# Fitting a nanobody to a Leptotrichiaceae excisionase

How do you cover a greasy patch that has charges around it? This site on an excisionase from Leptotrichiaceae mixed aromatic and aliphatic side chains with lysines and aspartates, across helices and loops. Burying the former sheds water favorably, but any polar group buried with them needs a new partner. Every structure and binding outcome here was computed, not measured.

Target: MKITLTVKEAAEFTKLGEQQIRVGLQRKILPFGIAIGKPSKTRKDFIVYRYHIPIKKVEDYMGIKYDDYLKNIV

Starting nanobody: QVQLVESGGGSVQAGGSLRLSCAASGSISSINAYGWFRQAPGKEREGVAALFPTFGITYYADSVKGRFTVSLDNAKNTVYLQMNSLKPEDTALYYCAARSRKGPGWNRADFYDYWGQGTQVTVSA

Predicted complex (target, then binder):
């Protein structure tokens, strides 16, 4: 059962760029997920991010169901 | 700025058909959904149908499913509502609407930024 999207999947569904999503989640501008940052173990002052993007939140943002989108992208 | 102009309303007997048109102009590349709404006398405005152009996804109110079809002609930037098997309860002022904002629900009027003047549809028994 799929309940979250990757950044790539969210970008495809929303028509936003992948980097636009990453930055938008980091800065809390986009409402459909969170960015979780941890300091790099090997690079000083570098943050490694991972992202949590619930499908339901992306659906609320888009106004359409993810399943309907999947059916219409062939 | 988006302008919407409806046409095609009129009077018809029950069981008849009408096609409404909504010509869109202006900053139309920003539109993420077109909607048809209606308001009957003494009732609240309700969503009838919506079309999301990016993926061609459509939604309909349960009361009109199978009878109404929304479509978009991209070359003319015109949205249509084909209304078949019309019933007296379909009598209402019909509005074309467009939204450029994101948000939940295809049928939430408060998320639609641009509205036409409305076109009257009257269905007699």
């Amino acid at each position: 059962m799929k309940i979250t999207l990757t950044v790539k999947e969210a970008a495809e569904f929303t028509k936003l760029g992948e980097q636009q999503i990453r930055v938008g989640l980091q800065r809390k501008i986009l409402p459909f997920g969170i960015a979780i940052g941890k300091p790099s173990k090997t690079r000083k002052d570098f943050i490694v991010y991972r992202y949590h993007i619930p499908i339901k939140k992306v659906e609320d943002y888009m106004g359409i169901k993810y399943d309907d989108y999947l059916k219409n992208i062939v | 700025q988006v302008q919407l102009v409806e046409s095609g309303g009129g009077s018809v007997q029950a069981g008849g058909s009408l096609r409404l048109s909504c010509a869109a102009s202006g900053s139309i590349s920003s539109i993420n959904a077109y909607g048809w709404f209606r308001q009957a006398p003494g009732k609240e405005r309700e969503g009838v149908a919506a079309l999301f152009p990016t993926f061609g996804i459509t939604y309909y109110a349960d009361s009109v499913k199978g009878r109404f079809t929304v479509s978009l002609d991209n070359a003319k930037n015109t949205v249509y509502l084909q209304m078949n098997s019309l019933k007296p309860e379909d009598t209402a002022l019909y509005y074309c609407a467009a939204r450029s904002r994101k948000g939940p629900g295809w049928n939430r009027a408060d998320f639609y930024d641009y509205w036409g003047q409305g076109t009257q549809v009257t269905v007699s028994a």

Numbering runs sequentially along each chain, without an antibody scheme. All swaps were in the nanobody, and each variant was made from and compared with the parent, the best design up to that point.

## 1. Phe52Gln and Gly56Arg

Phe52Gln with Gly56Arg was far less likely to bind, by the model. In CDR2, Phe52 had rested against the target's Gly63 and Ile64, while Gly56 grazed its Asn72. The variant could not be placed reliably. Glutamine may have been too polar for that surface, or arginine too bulky for a glycine's space.

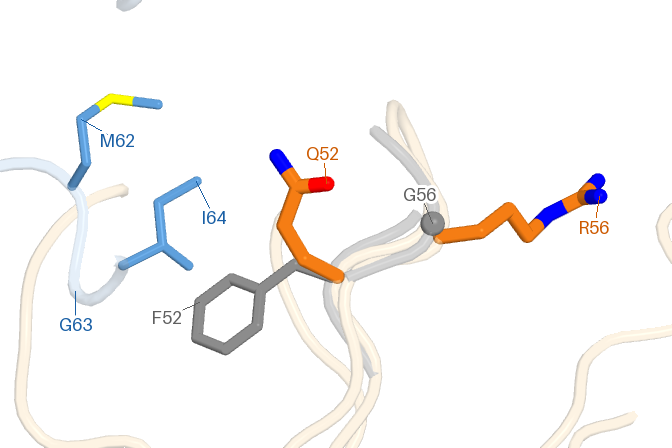
Phe52Gln and Gly56Arg overlaid on the parent's pose near target Met62, Gly63 and Ile64, with old side chains gray, new ones orange and target residues blue. Throughout, dashed lines are the polar contacts of just the one model drawn; the text follows the consensus of the predictions, so the two can differ.

## 2. Phe52Leu and Tyr59His

The model rated Phe52Leu plus Tyr59His much less likely to bind. Tyr59, also in CDR2, had lain against target Ile64 and Asp68, hydrogen bonding to Asp68 and the Lys65 backbone. No dependable pose emerged. Histidine may have fallen short of those partners, while leucine gave up a flat ring.

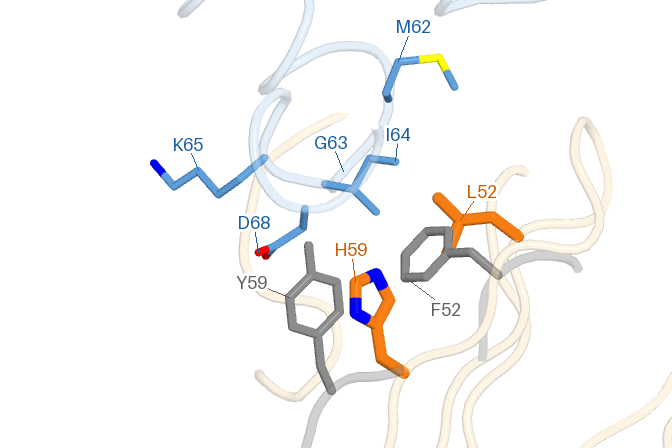
Tyr59His and Phe52Leu beside target Gly63, Ile64, Lys65 and Asp68.

## 3. Tyr59Trp and Gly103Arg

Combining Tyr59Trp and Gly103Arg made binding far less likely in the model, and left the pose uncertain. Gly103, in CDR3, had formed a backbone-to-backbone hydrogen bond with target Tyr61. Such a close approach may leave little room for arginine, and tryptophan lacked Tyr59's hydroxyl.

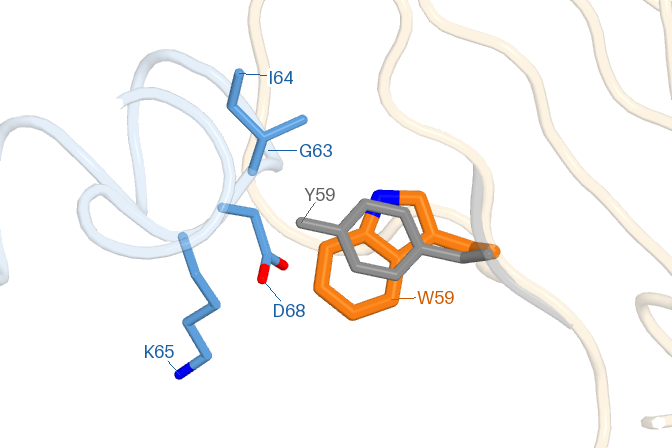
Tyr59Trp overlaid on the parent's pose near target Ile64, Lys65 and Asp68.

## 4. Thr54Asp and Gly103Asp

With Thr54Asp and Gly103Asp, the predicted chance of binding fell sharply. CDR2's Thr54 had touched target Lys15, so an acid there might seem attractive, but no convincing complex formed. Asp103 could have disturbed the backbone pairing with target Tyr61 or repelled the neighboring Asp60, masking any benefit.

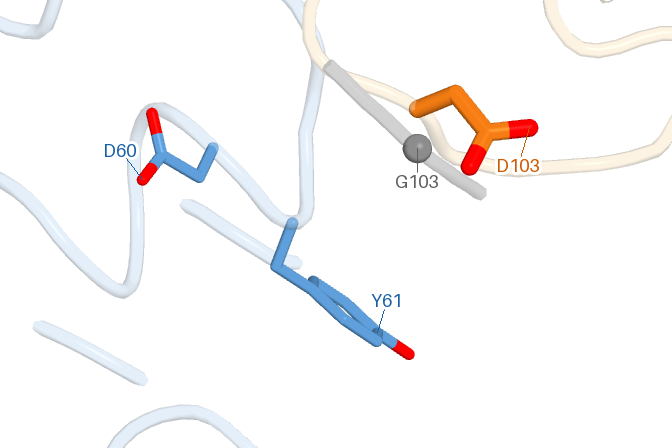
Gly103Asp beside target Asp60 and Tyr61.

## 5. Phe52Leu and Tyr59Phe

Phe52Leu with Tyr59Phe came out much less likely to bind, by the model. Its placement was unresolved. Phenylalanine kept the ring but lacked the hydroxyl for hydrogen bonding to the target's Lys65 and Asp68. Since Phe52Leu also appeared in variant 2, it could have explained both losses.

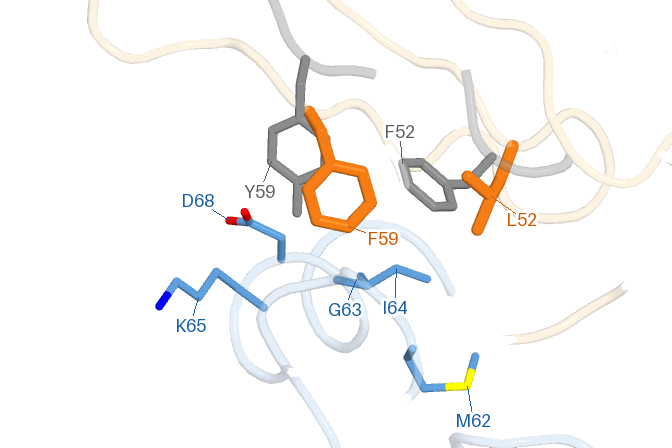
Tyr59Phe and Phe52Leu near target Ile64, Lys65 and Asp68.

## 6. Gly103Trp and Pro104His

Binding became far less likely, by the model, after Gly103Trp and Pro104His. The original pair had met target Tyr61 and Asp60, respectively; the replacements found no trustworthy pose. Glycine permits unusual backbone angles and proline restricts them, so replacing both may have reshaped CDR3.

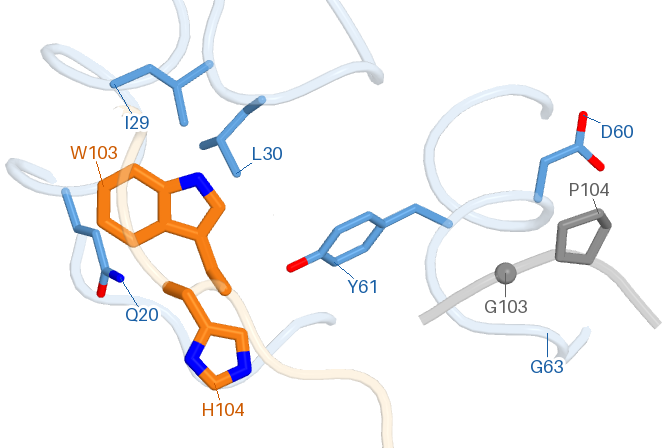
Gly103Trp and Pro104His overlaid on the parent's pose near target Leu30, Asp60 and Tyr61.

## 7. Phe55Tyr and Lys102Pro

Phe55Tyr with Lys102Pro was more likely to bind, by the model, and became the parent. In CDR2, Phe55 had touched target Phe13, Lys15, Tyr69 and Ile73. Tyrosine traded Ile73 for Met62 and Ile64 and hydrogen bonded to the Phe13 backbone, apparently giving its hydroxyl a partner amid greasy side chains.

Pro102 kept lysine's contact with target Tyr61 and may have stiffened CDR3. Binder Arg99 and Gly103 gained hydrogen bonds to the backbones of target Met62 and Gly63, respectively. Three binder contacts lapsed: Phe52 with target Gly63, Ile57 with Ile64, and Pro104 with Asp60. Neither swap could be credited alone.

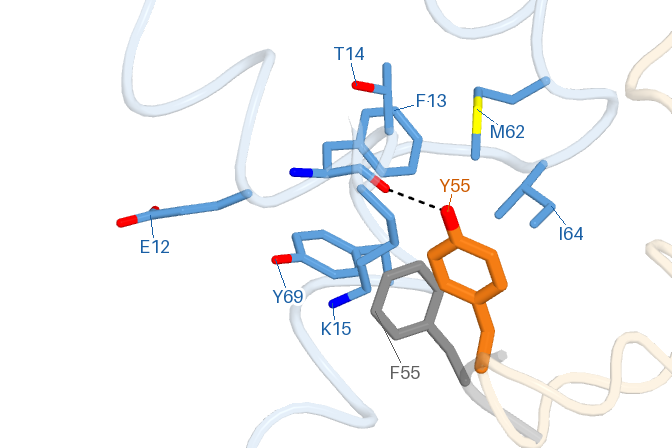
Phe55Tyr among target Phe13, Lys15, Met62, Ile64 and Tyr69.

## 8. Ile57Leu and Pro102Leu

Ile57Leu and Pro102Leu left the nanobody much less likely to bind in the model. CDR2's Ile57 had touched target Asp68, Tyr69 and Asn72; leucine exchanged Tyr69 for Ile64. Leu102 still met target Tyr61, and Pro104 regained Asp60. However, binder Tyr55 lost its packing against target Phe13, and Arg99 its bond to Met62. Shape seemed to matter beyond hydrophobicity.

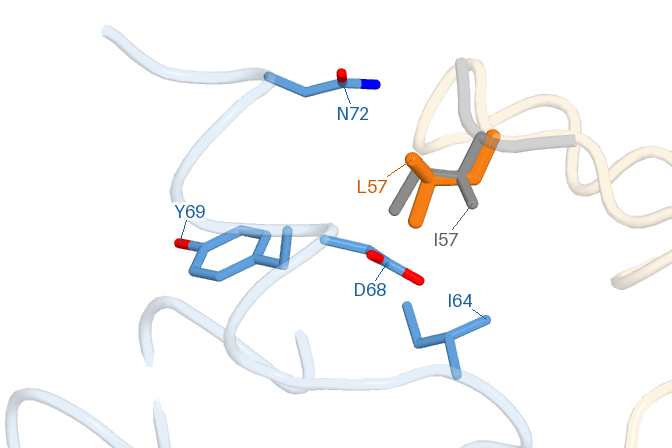
Ile57Leu beside target Ile64, Asp68, Tyr69 and Asn72.

## 9. Gly56Asp and Trp106Asp

The model judged Gly56Asp plus Trp106Asp far less likely to bind. Gly56 and CDR3's Trp106 had only brushed target Asn72 and Gly63, so contacts hardly explained why no reliable pose remained. Either residue may have supported its loop's shape.

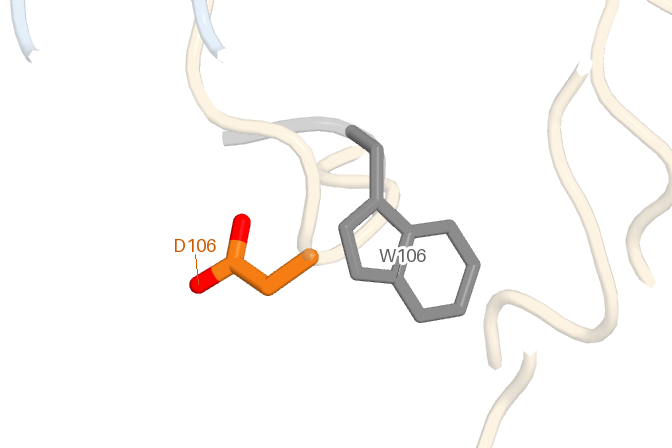
Trp106Asp overlaid on the parent's pose, with no target residue close enough to draw.

## 10. Pro102Leu and Gly103Asn

For Pro102Leu with Gly103Asn, modelled binding was much less likely, and the complex was poorly defined. Pro102 had leaned on target Tyr61, while Gly103 paired with the Tyr61 and Gly63 backbones. Asparagine could in principle make the same backbone bonds, so crowding or altered loop geometry seemed plausible.

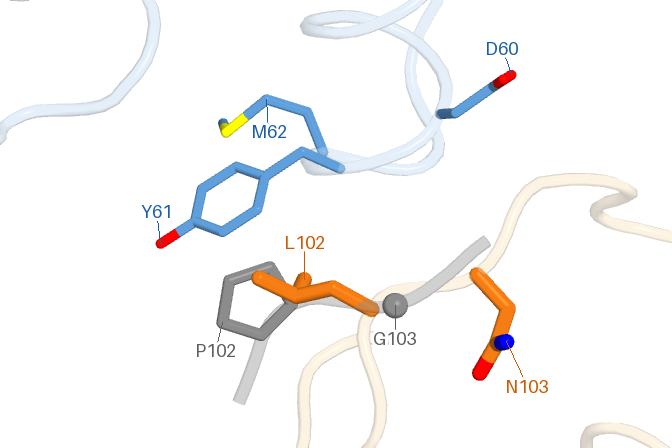
Gly103Asn and Pro102Leu near target Asp60, Tyr61 and Met62.

## 11. Tyr55Trp and Tyr59Leu

Tyr55Trp together with Tyr59Leu proved far less likely to bind, by the model. The pose shifted. Trp55 left target Phe13 for Tyr61 and Met62, bonding to the latter's backbone. Leu59 touched target Asp68 and Asn72 without tyrosine's hydrogen bonds. Binder Ile57 and Tyr60 found new contacts, but Thr54 lost target Lys15 and Arg99 lost Met62. The tyrosines may have held the original alignment.

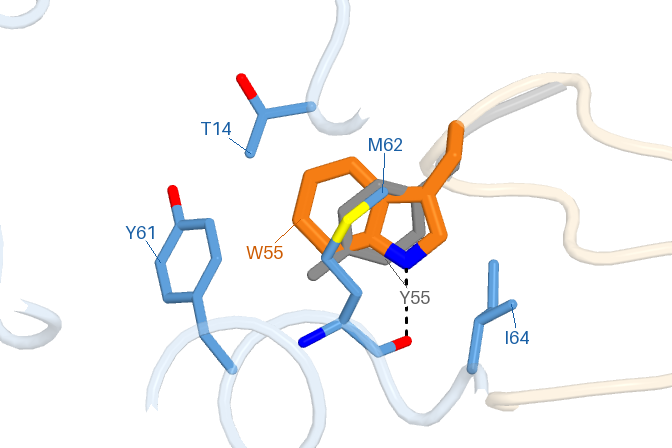
Tyr55Trp near target Thr14, Tyr61, Met62 and Ile64, with the parent overlaid on the new pose.

## 12. Thr54Gly and Asp110Glu

Thr54Gly and Asp110Glu made binding more likely, by the model, and both were carried forward. Position 54 went from resting against target Lys15 to merely skimming it, and CDR3's position 110 had no persistent target contact either way. The contacts did not explain the gain, though glycine might have eased the CDR2 turn.

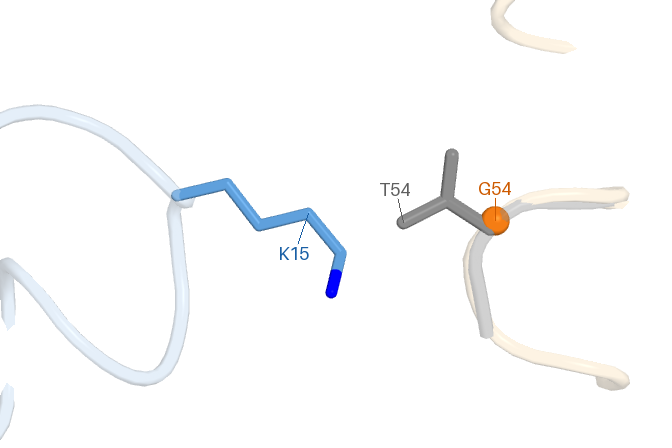
Thr54Gly beside target Lys15.

## 13. Phe52Val and Pro102Ile

The model found Phe52Val with Pro102Ile much less likely to bind. The old residues had covered target Ile64 and Tyr61, respectively, and the variant had no settled placement. Both replacements were hydrophobic, but valine lacked phenylalanine's reach and isoleucine lacked proline's backbone constraint.

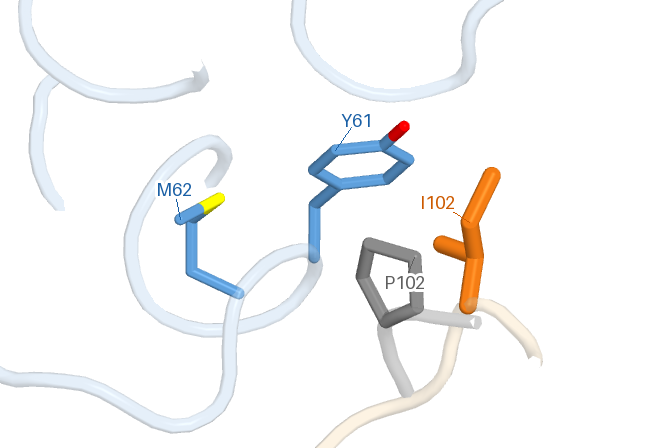
Pro102Ile overlaid on the parent's pose near target Tyr61 and Met62.

## 14. Phe52Thr and Arg99Lys

After Phe52Thr and Arg99Lys, the computed likelihood of binding dropped steeply, leaving no credible pose. Small, polar threonine was probably a poor cover for target Ile64. Lysine preserved the charge of CDR3's Arg99 but may not have reproduced its hydrogen bond to the target's Met62 backbone.

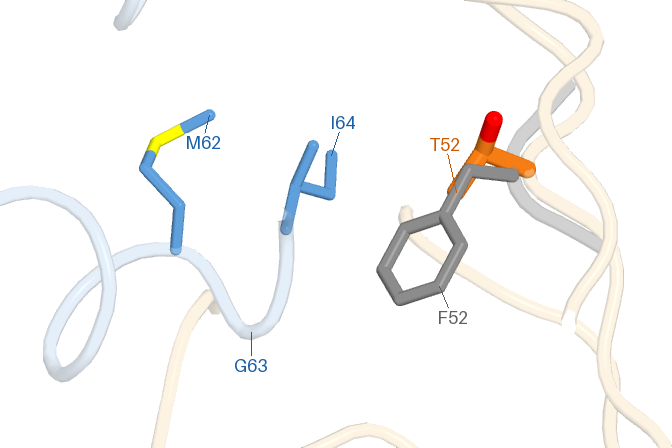
Phe52Thr overlaid on the parent's pose near target Met62, Gly63 and Ile64.

## 15. Asn32Tyr and Ala109Glu

The variant carrying Asn32Tyr and Ala109Glu was more likely to bind, by the model, and took over as parent. CDR1's Asn32 had made no lasting target contact. Tyrosine reached target Met62, lying against it and hydrogen bonding to its backbone, while binder Arg99 lost its bond there. Position 109 in CDR3 stayed without a regular target contact. Tyr32 was the more visible explanation, although it was not tested alone.

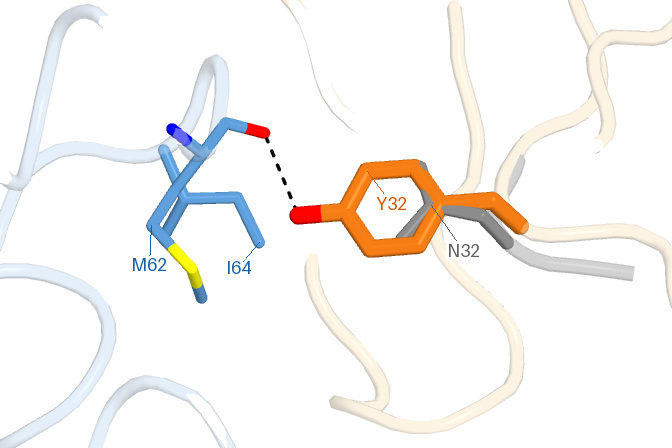
Asn32Tyr beside target Met62 and Ile64.

## 16. Tyr32His and Gly103Leu

Tyr32His plus Gly103Leu was predicted to be far less likely to bind. His32 kept the hydrogen bond to target Met62 but lost the packing. Leu103 kept the backbone bond to target Tyr61 but lost the one to Gly63. Each preserved only part of its predecessor's role, and either loss could have mattered.

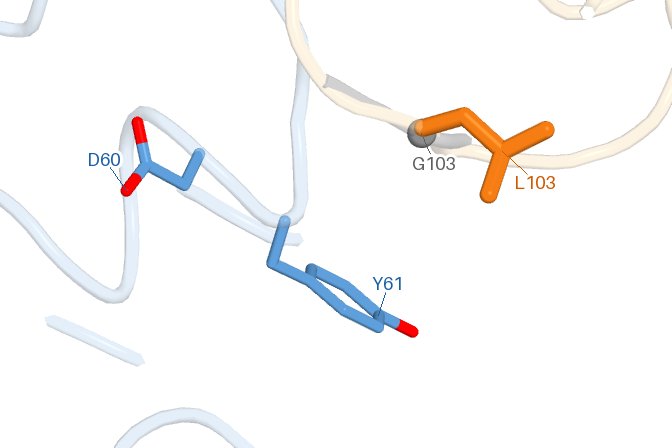
Gly103Leu near target Asp60 and Tyr61.

## 17. Tyr59Val and Pro102Val

By the model, Tyr59Val with Pro102Val was less likely to bind. Val59 only grazed target Asp68, giving up Ile64 and the hydrogen bonds to Lys65 and Asp68. Val102 still touched target Tyr61. Binder Gly56 also lost a backbone bond that it had by then formed with target Asn72, so the visible damage lay in CDR2.

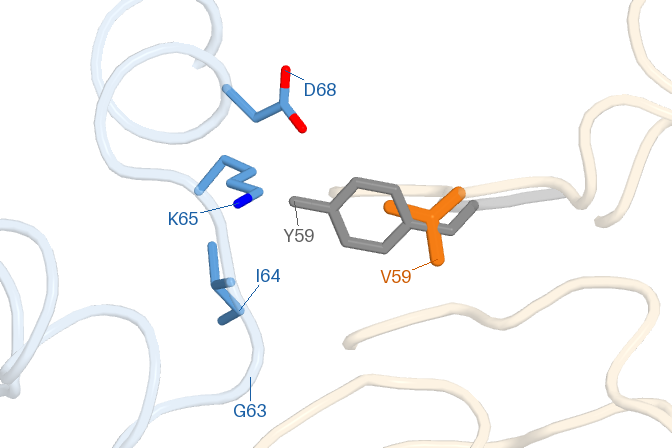
Tyr59Val beside target Ile64, Lys65 and Asp68.

## 18. Phe52Val and Pro102Met

Phe52Val and Pro102Met greatly lowered the modelled likelihood of binding. Val52 scarcely reached target Ile64, while Met102 added Met62 to its Tyr61 contact. Binder Tyr59 and Gly103 gained backbone partners, and Ile57 traded target Tyr69 for Ile64. But Tyr32 stopped packing against target Met62, and Gly56 lost Asn72. The new contacts apparently could not compensate.

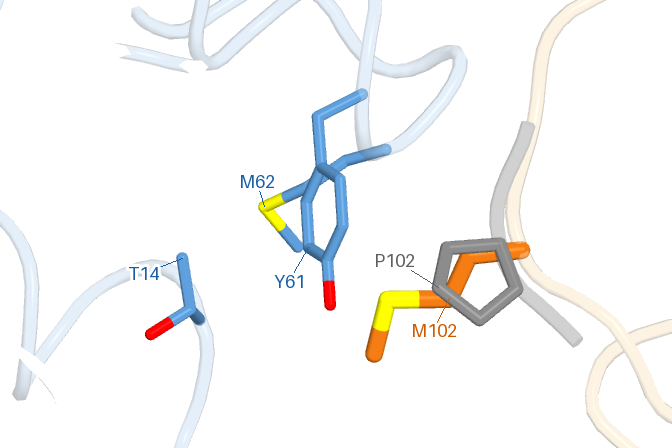
Pro102Met near target Thr14, Tyr61 and Met62.

## 19. Tyr55Ile and Ile57Tyr

With Tyr55Ile and Ile57Tyr, the nanobody was much less likely to bind, by the model, and could not be positioned with confidence. Isoleucine offered neither Tyr55's broad ring nor a hydroxyl for the target's Phe13 backbone. Tyrosine at 57 may have crowded target Asp68 and Tyr69, where isoleucine had fitted.

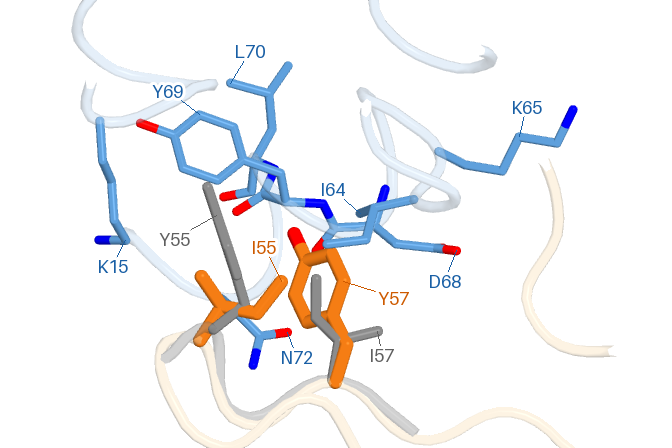
Tyr55Ile and Ile57Tyr overlaid on the parent's pose near target Lys15, Ile64, Asp68, Tyr69 and Asn72.

## What the predictions favored

Variant 15 was the best overall, carrying Asn32Tyr, Thr54Gly, Phe55Tyr, Lys102Pro, Ala109Glu and Asp110Glu. By the model, it was far more likely to bind than the starting nanobody, and its interface was confidently predicted.

Final nanobody: QVQLVESGGGSVQAGGSLRLSCAASGSISSIYAYGWFRQAPGKEREGVAALFPGYGITYYADSVKGRFTVSLDNAKNTVYLQMNSLKPEDTALYYCAARSRPGPGWNREEFYDYWGQGTQVTVSA

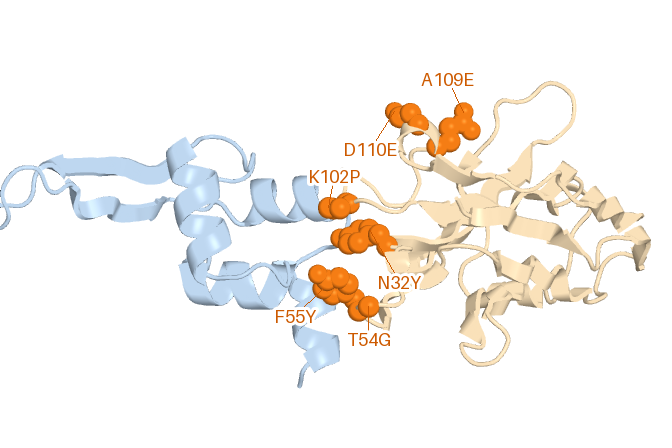
The final complex, with the target pale blue, the nanobody pale orange and side chains that differ from the start as orange spheres.

The predictions favored rings that combined packing with hydrogen bonding: binder Tyr32 at target Met62, Tyr55 at the Phe13 backbone and surrounding hydrophobic residues, and Tyr59 at Ile64, Lys65 and Asp68. Binder Phe52 supplied a large nonpolar cover for target Ile64, and Ile57 a branched side chain against Asp68 and Tyr69.

They also favored a close backbone fit. The binder's Pro102, Gly103 and Pro104 followed target Asp60, Tyr61 and Gly63, while the backbones of Tyr55 and Gly56 bonded to target Asn72.

Since swaps came in pairs, these preferences remained inferences. On that evidence, the changes to avoid were shrinking Phe52, replacing the three tyrosines or the two prolines, and adding a side chain at Gly56 or Gly103.